# Side-chain swaps in a minibinder against Clostridium Xre

The starting design was a 64-residue minibinder with two helices, modelled against the HTH-type transcriptional regulator Xre from Clostridium.

Target sequence: MNTFGDRFKKLRLSRNLTQEQLAEELNERYNYSFSKATISQYENNKRMPEMSAIMKIVDYFKTSLDYLFCNDSYVLKEMSGTYIVDNDLNCIDLEDALTMINNMVVNDKVKVENKELNEAQKQVLLNCLEIAVELVKRNALSKE

Starting design: MPKYEFNLSNPADRVLGLLLEIFAALFDNRYARGGKPFSSEREQRFAVRMMRLYIDLMEYLERQ

This is the structural model for those sequences.
Amino acid sequence: MNTFGDRFKKLRLSRNLTQEQLAEELNERYNYSFSKATISQYENNKRMPEMSAIMKIVDYFKTSLDYLFCNDSYVLKEMSGTYIVDNDLNCIDLEDALTMINNMVVNDKVKVENKELNEAQKQVLLNCLEIAVELVKRNALSKE
Amino acid sequence: MPKYEFNLSNPADRVLGLLLEIFAALFDNRYARGGKPFSSEREQRFAVRMMRLYIDLMEYLERQ
């Protein structure tokens, strides 16, 4: 089965690097703090890299997020005999973005300054975000 | 994959940027202790779209 860890390990091995050597190269090139243990955790799917680390990995290996997240197969799948070559993945509706964030806030632990938000605080956050999106939508519709 | 051209004079792009910053923080918080897969293939594809836009935003901000 192809996982993030499997694809990440494949990229490392393609450069003939040990886990320690990869961490050292990434740290030197990007002034970052990878360790051998962290690389091992990524490869074994025990930990996902944070966004800033993902940006460096993508740049270092000249690879894609689709490859790393095993997302390339959906581009090749077709709707009823139609090949979907390019679903503009950079065109996001604000409502869809808000929906994704809502799902993450509801389903995950959310921390602010190392303090976990309770359900009431999560609801306040979600309400504020919804209001911000709604105000932009109303301003856009008023101007046509 | 075409790069999204942010224009932060546009209020919609400012709100999108805010949502992307919040998404990145939630992504990091979700995965601090281990890799948790998204609940569905569609959710994962959408999350990857948001990650691409976040990267485009960070590159835009770096050039400013």

Binder helix 1 laid L19, F23 and L26 along a hydrophobic stretch of the target around M100, I101 and M104, while binder F27 reached target M51 and I54. Helix 2 covered target I92, L65, F69 and M55. Salt bridges joined binder R30 to target D108 and binder R52 to target D66.

All structures and binding changes here were computed, and none was measured in a lab. Each trial made one or more swaps in the template, meaning the best binder design so far.

## Trial 1: L26E

The L26E variant, modelled with the target, was seemingly a far weaker binder. The leucine had rested against target M104, V105 and V110, and with glutamate no reliable placement emerged. Burying a charge among those nonpolar side chains was probably too costly.

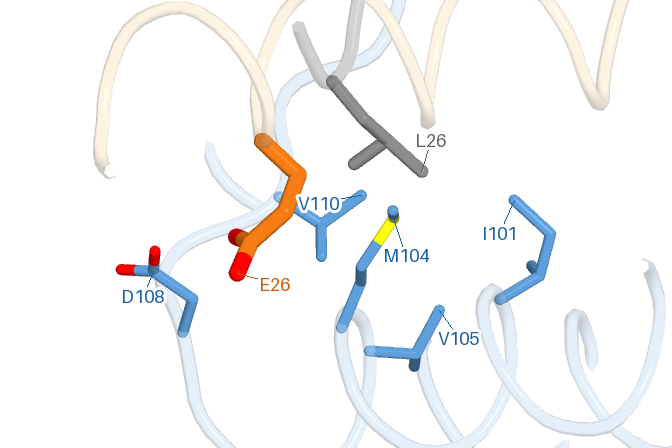
Binder swap L26E near target M104, V105 and V110, with the old side chain gray, the new one orange and target residues blue. The close-ups each come from a single predicted structure, whose polar contacts are dashed; some don't hold up in repeat predictions, and the text doesn't count them.

## Trial 2: A24R

A24R was predicted to help binding, and the variant became the template. Arginine lay against target M51, as alanine had, and its longer stem may have covered the methionine better. Elsewhere, binder A32 met target E50 and binder R33 formed a salt bridge with it, while binder V15 left target L94.

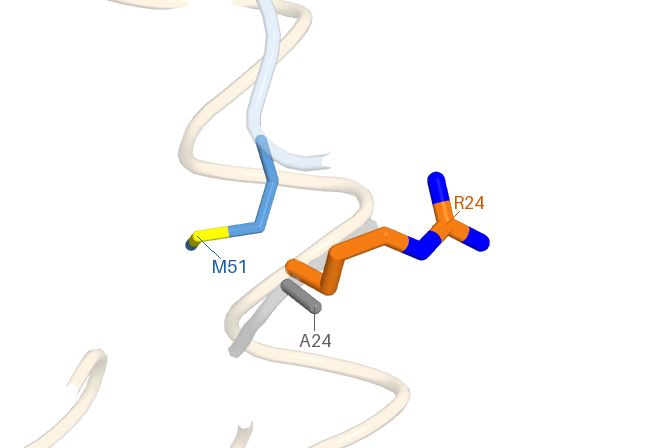
Binder swap A24R beside target M51.

## Trial 3: L26Y

With L26Y applied, predicted binding was greatly reduced. Leucine had fitted against target I101, M104 and V105, whereas the variant could not be placed with confidence. The patch probably lacked room for a rigid ring with a polar tip.

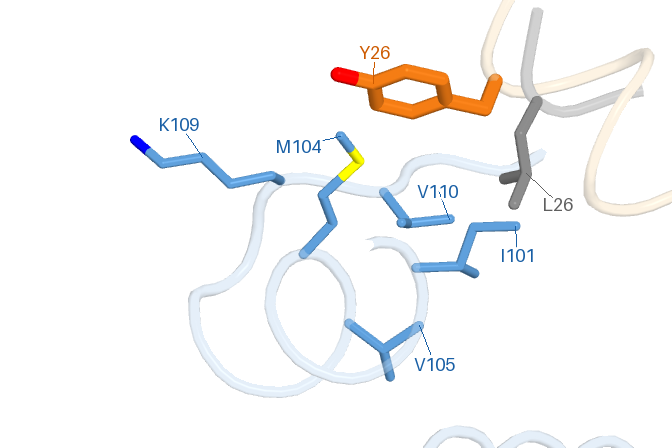
Binder swap L26Y near target I101, M104 and V105.

## Trial 4: L26I, R30K and E43P

The modelled grip of the L26I, R30K and E43P variant loosened. Isoleucine kept target M104 but lost I101 and V105. Lysine preserved the salt bridge to target D108, and proline only grazed target M100, like the glutamate before it. Poorer packing at binder position 26 was a plausible cause, though a proline in helix 2 could also have contributed.

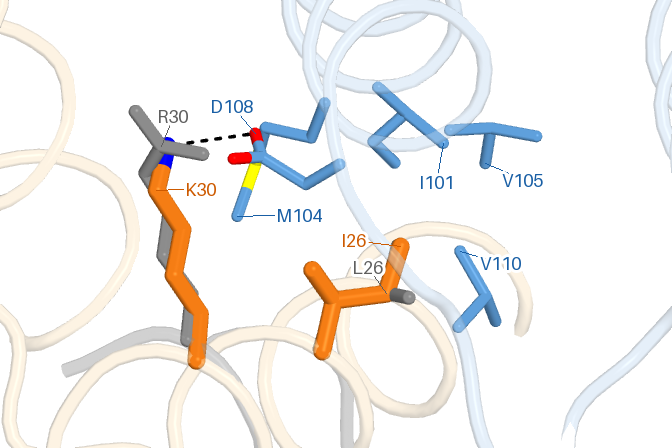
Binder swaps L26I and R30K near target I101, M104, V105 and D108.

## Trial 5: Y31A and R49K

The Y31A and R49K variant was modelled as a far stronger binder, and both swaps entered the template. Alanine kept the tyrosine's contact with target M48. Lysine leaned on target I92, replacing the arginine's hydrogen bond to the backbone of target D88.

The binder's loop also engaged, with P37 meeting target M48 and F38 meeting target M100 and M104, although binder A32 and R33 left target E50. Removing the bulky tyrosine may have let the loop approach, but neither swap was tested alone.

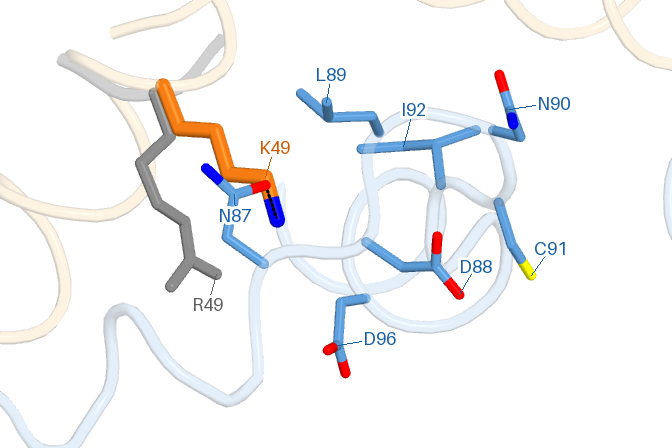
Binder swap R49K near target D88, I92 and D96.

## Trial 6: M51T

M51T was predicted to hurt binding badly. In binder helix 2, threonine touched target M51, L65 and F69 just as methionine had, so those contacts did not explain the drop. A short, polar, branched side chain may have filled the hydrophobic space poorly. Binder F23 and F38 also lost target M100.

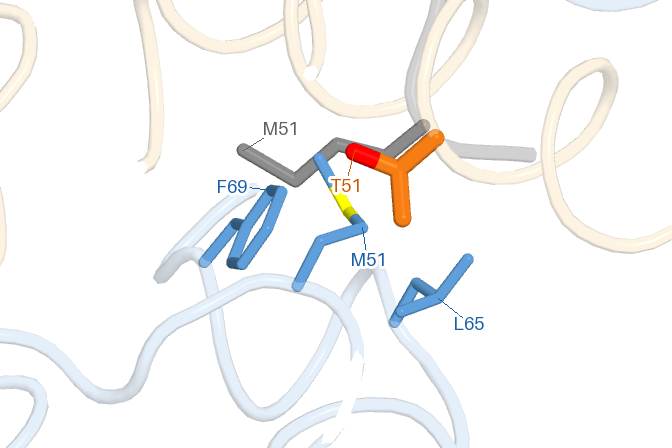
Binder swap M51T among target M51, L65 and F69.

## Trial 7: Y4R

With Y4R applied, computed binding was roughly maintained, and the template stayed unchanged. The tyrosine, in the binder's opening loop, had only brushed target N90, and arginine found no lasting partner. Apparently little depended on either.

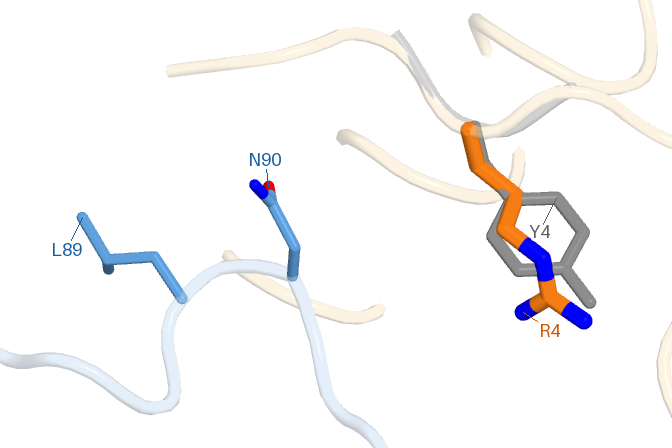
Binder swap Y4R near target L89 and N90.

## Trial 8: F46L and M51F

The predicted grip of the F46L and M51F variant loosened sharply. Leucine kept target D96 and M100 but lost A97. The new phenylalanine added target I54 to the methionine's partners, yet along helix 2, binder Q44, I55 and M58 lost their packing against target F69, L65 and M55, respectively. The ring may have wedged the helix away, though this trial could not separate the swaps.

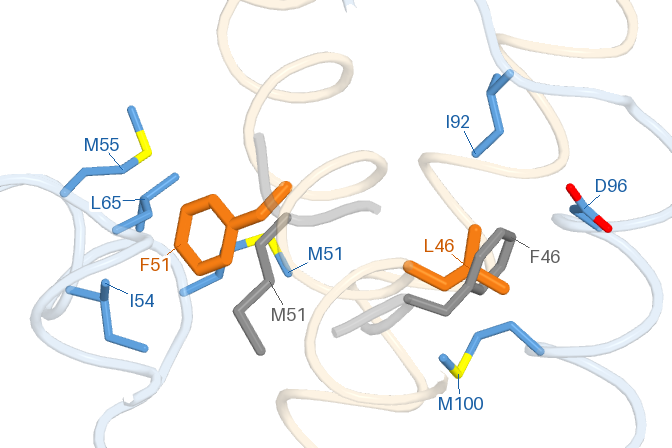
Binder swaps M51F and F46L near target I54, L65, D96 and M100.

## Trial 9: P2Y, F23W and R52L

Modelled in the complex, the P2Y, F23W and R52L variant appeared to be a weaker binder. Tyrosine skimmed target N87, L89 and N90, where proline had made no stable contact. Tryptophan kept target M104 but traded M100 for I101. Leucine stayed on target L65 but gave up the salt bridge to target D66. Either the lost charge pair or crowding by tryptophan could have been responsible.

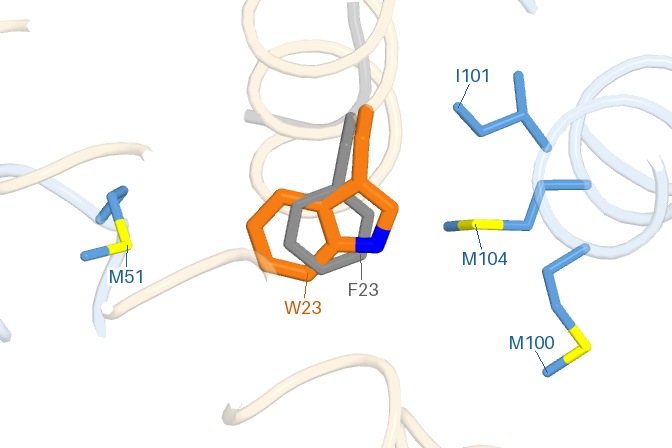
Binder swap F23W near target M100, I101 and M104.

## Trial 10: Y4R, F27Y and E41P

Together, Y4R, F27Y and E41P were predicted to help binding, and all three were carried forward. Tyrosine retained the phenylalanine's packing against target E50, M51 and I54 and added a hydrogen bond to the backbone of target P49. Binder position 4 shifted its faint contact from target N90 to I92, position 41 stayed off the target, and binder N29 lost its hydrogen bond to the backbone of target K109.

Since Y4R alone had been neutral, the new hydroxyl offered the likeliest explanation, but an effect of proline on the binder's shape could not be excluded.

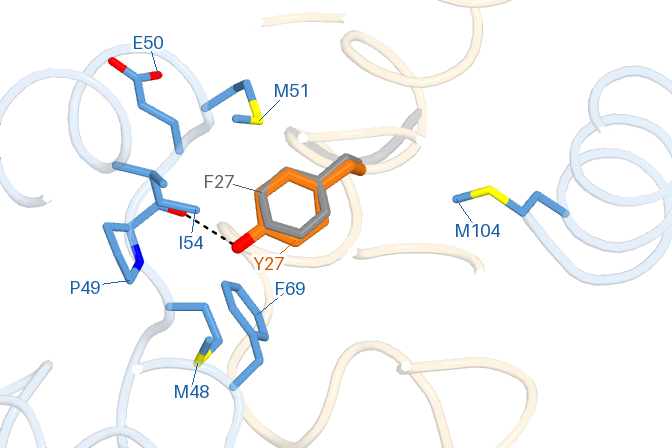
Binder swap F27Y near target P49, E50, M51 and I54.

## Trial 11: Y27D and M51I

With Y27D and M51I applied, expected binding fell steeply, and no dependable binding arrangement was found. Aspartate removed the ring and its hydrogen bond while bringing a negative charge toward target E50. Isoleucine put a branched side chain where methionine had met target L65 and F69. Either could have disrupted the fit.

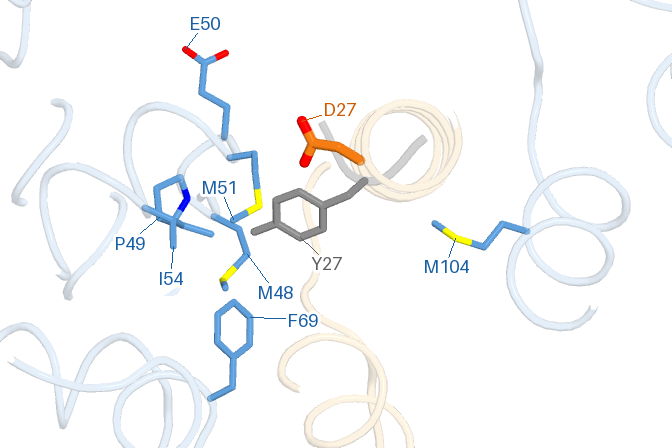
Binder swap Y27D, laid onto the template's pose, near target P49, E50 and I54.

## Trial 12: R4Y and R42K

The modelled grip of the R4Y and R42K variant neither tightened nor loosened, so the template was kept. Binder position 4 exchanged a glancing contact with target I92 for one with N90, and neither residue at position 42 engaged the target steadily. Both sites seemed peripheral.

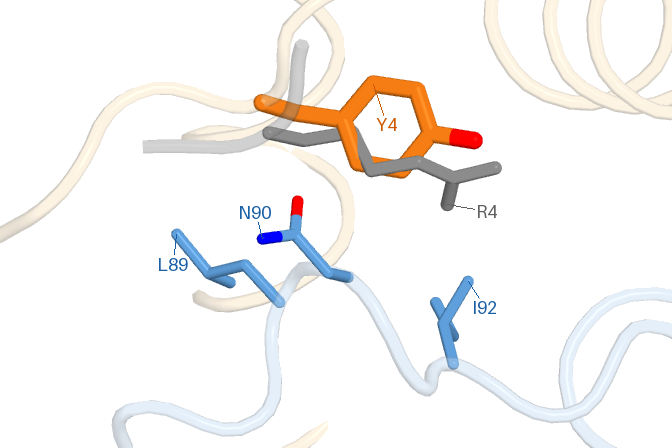
Binder swap R4Y near target L89, N90 and I92.

## Trial 13: R42H, A47S and M50Y

The R42H, A47S and M50Y variant came out of modelling as a much weaker binder. Binder position 42 still had no steady partner, and position 47 still only grazed target M100. Tyrosine hydrogen-bonded to the backbone of target A97 and reached M100 but lost the methionine's contact with I92. Binder F38 came away from target M100 and M104, suggesting that the new ring displaced the loop, although no swap was isolated.

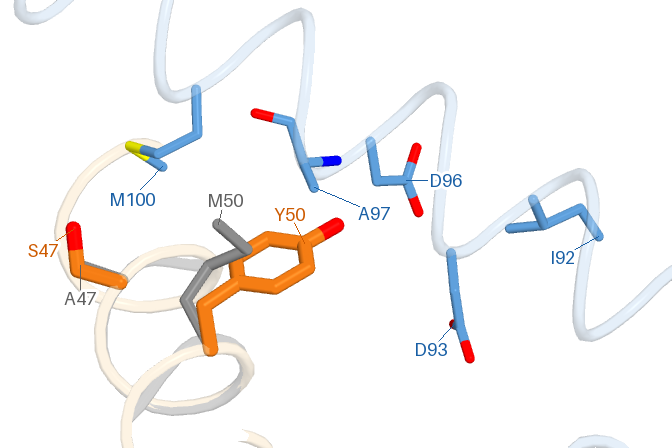
Binder swaps M50Y and A47S near target I92, A97 and M100.

## Trial 14: Y27R and R45A

Y27R with R45A was predicted to hurt binding severely, leaving no trustworthy pose. The tyrosine had bonded to target P49 and covered I54, while binder R45 had rested on target N71. A flexible, charged arginine probably replaced the ring poorly despite nearby target E50, though trimming position 45 may also have mattered.

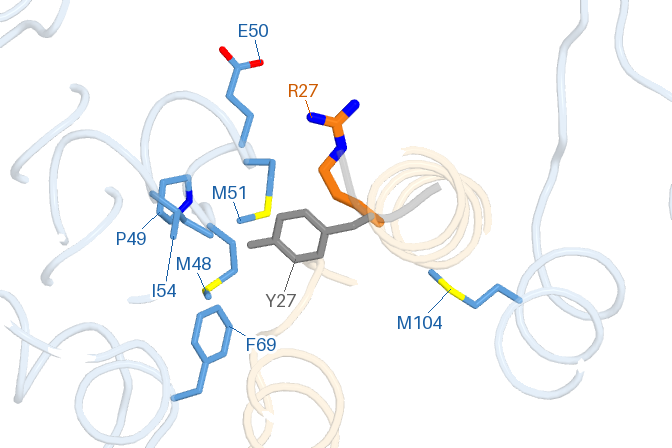
Binder swap Y27R, laid onto the template's pose, near target P49, E50 and I54.

## Trial 15: F46L

With F46L applied alone, predicted binding was about the same, and the swap was not adopted. Leucine kept target D96 and M100 and exchanged I92 for T99, so an aromatic ring seemed dispensable here. This pointed toward M51F as the problem in trial 8, albeit on an earlier template.

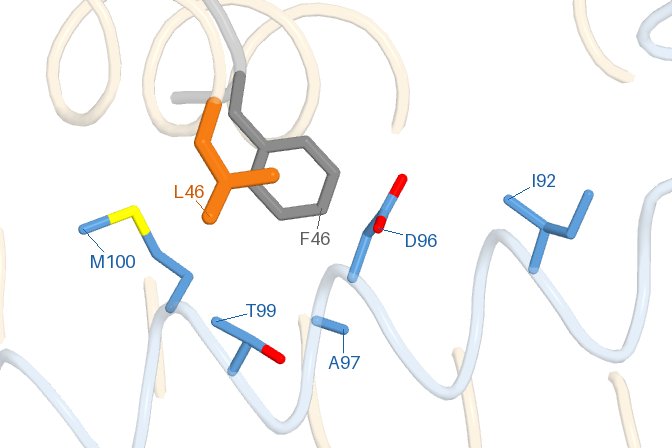
Binder swap F46L near target I92, D96, T99 and M100.

## Trial 16: L19R, F23W and M50V

The computed grip of the L19R, F23W and M50V variant loosened drastically, and its position on the target became uncertain. Binder L19 had nestled among target A97, I101 and L129, probably a poor setting for a charge. The other swaps added bulk against target M100 and M104 and shortened the reach toward target I92, so the cause may have been shared.

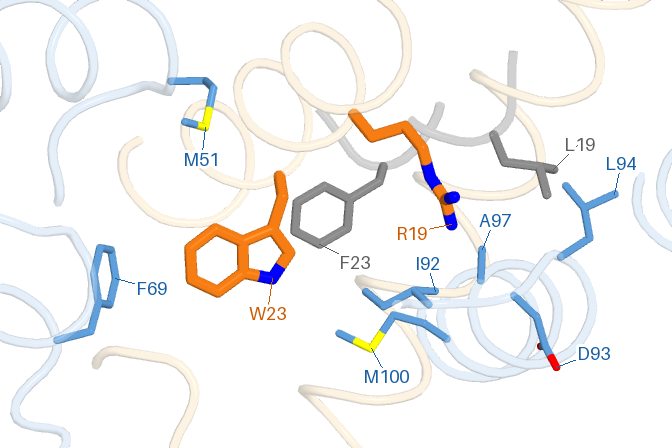
Binder swaps L19R and F23W, laid onto the template's pose, near target L94, A97 and M100.

## Trial 17: Y54F

The Y54F variant, modelled with the target, was seemingly no different as a binder, and the template stood. Phenylalanine in helix 2 kept target M51 but lost M55. The tyrosine's hydroxyl apparently contributed little.

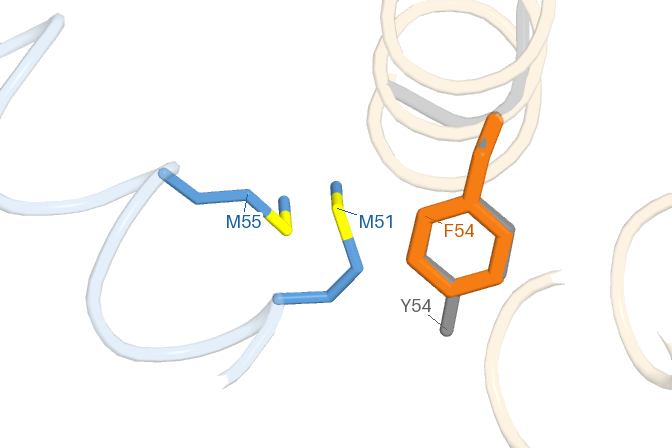
Binder swap Y54F beside target M51 and M55.

## The final design: Y4R, A24R, F27Y, Y31A, E41P and R49K

The best design was the template from trial 10, which had a confidently modelled interface and was predicted to bind far better than the start.

Final sequence: MPKREFNLSNPADRVLGLLLEIFRALYDNRAARGGKPFSSPREQRFAVKMMRLYIDLMEYLERQ

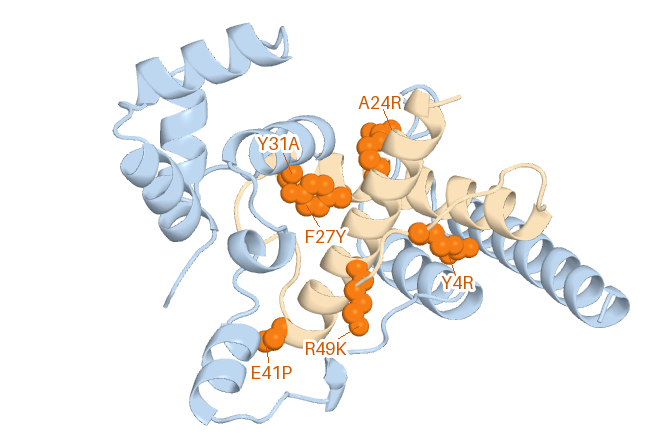
The whole final complex, with the target pale blue, the binder pale orange and side chains that differ from the start as orange spheres.

The predictions favored a closely fitted hydrophobic face. On binder helix 1, that meant leucine at 26 against target M104 and V105, supported by nonpolar L19 and F23, and a ring at 27, preferably a tyrosine able to reach the backbone of target P49. On helix 2, flexible methionines at 50 and 51 appeared to suit the target patches around I92 and L65, respectively.

Around this core, the models favored binder R24, the A31 and K49 pair with loop residue F38 against the target, and retained salt bridges to target D108 and D66. Binder positions 4, 42, 46 and 54 tolerated modest changes. The clearest things to avoid were charge or an aromatic ring at binder position 26 and threonine at 51. Combined swaps also cautioned against charges at 19 or 27, tryptophan at 23, and rings or branched side chains at 50 and 51.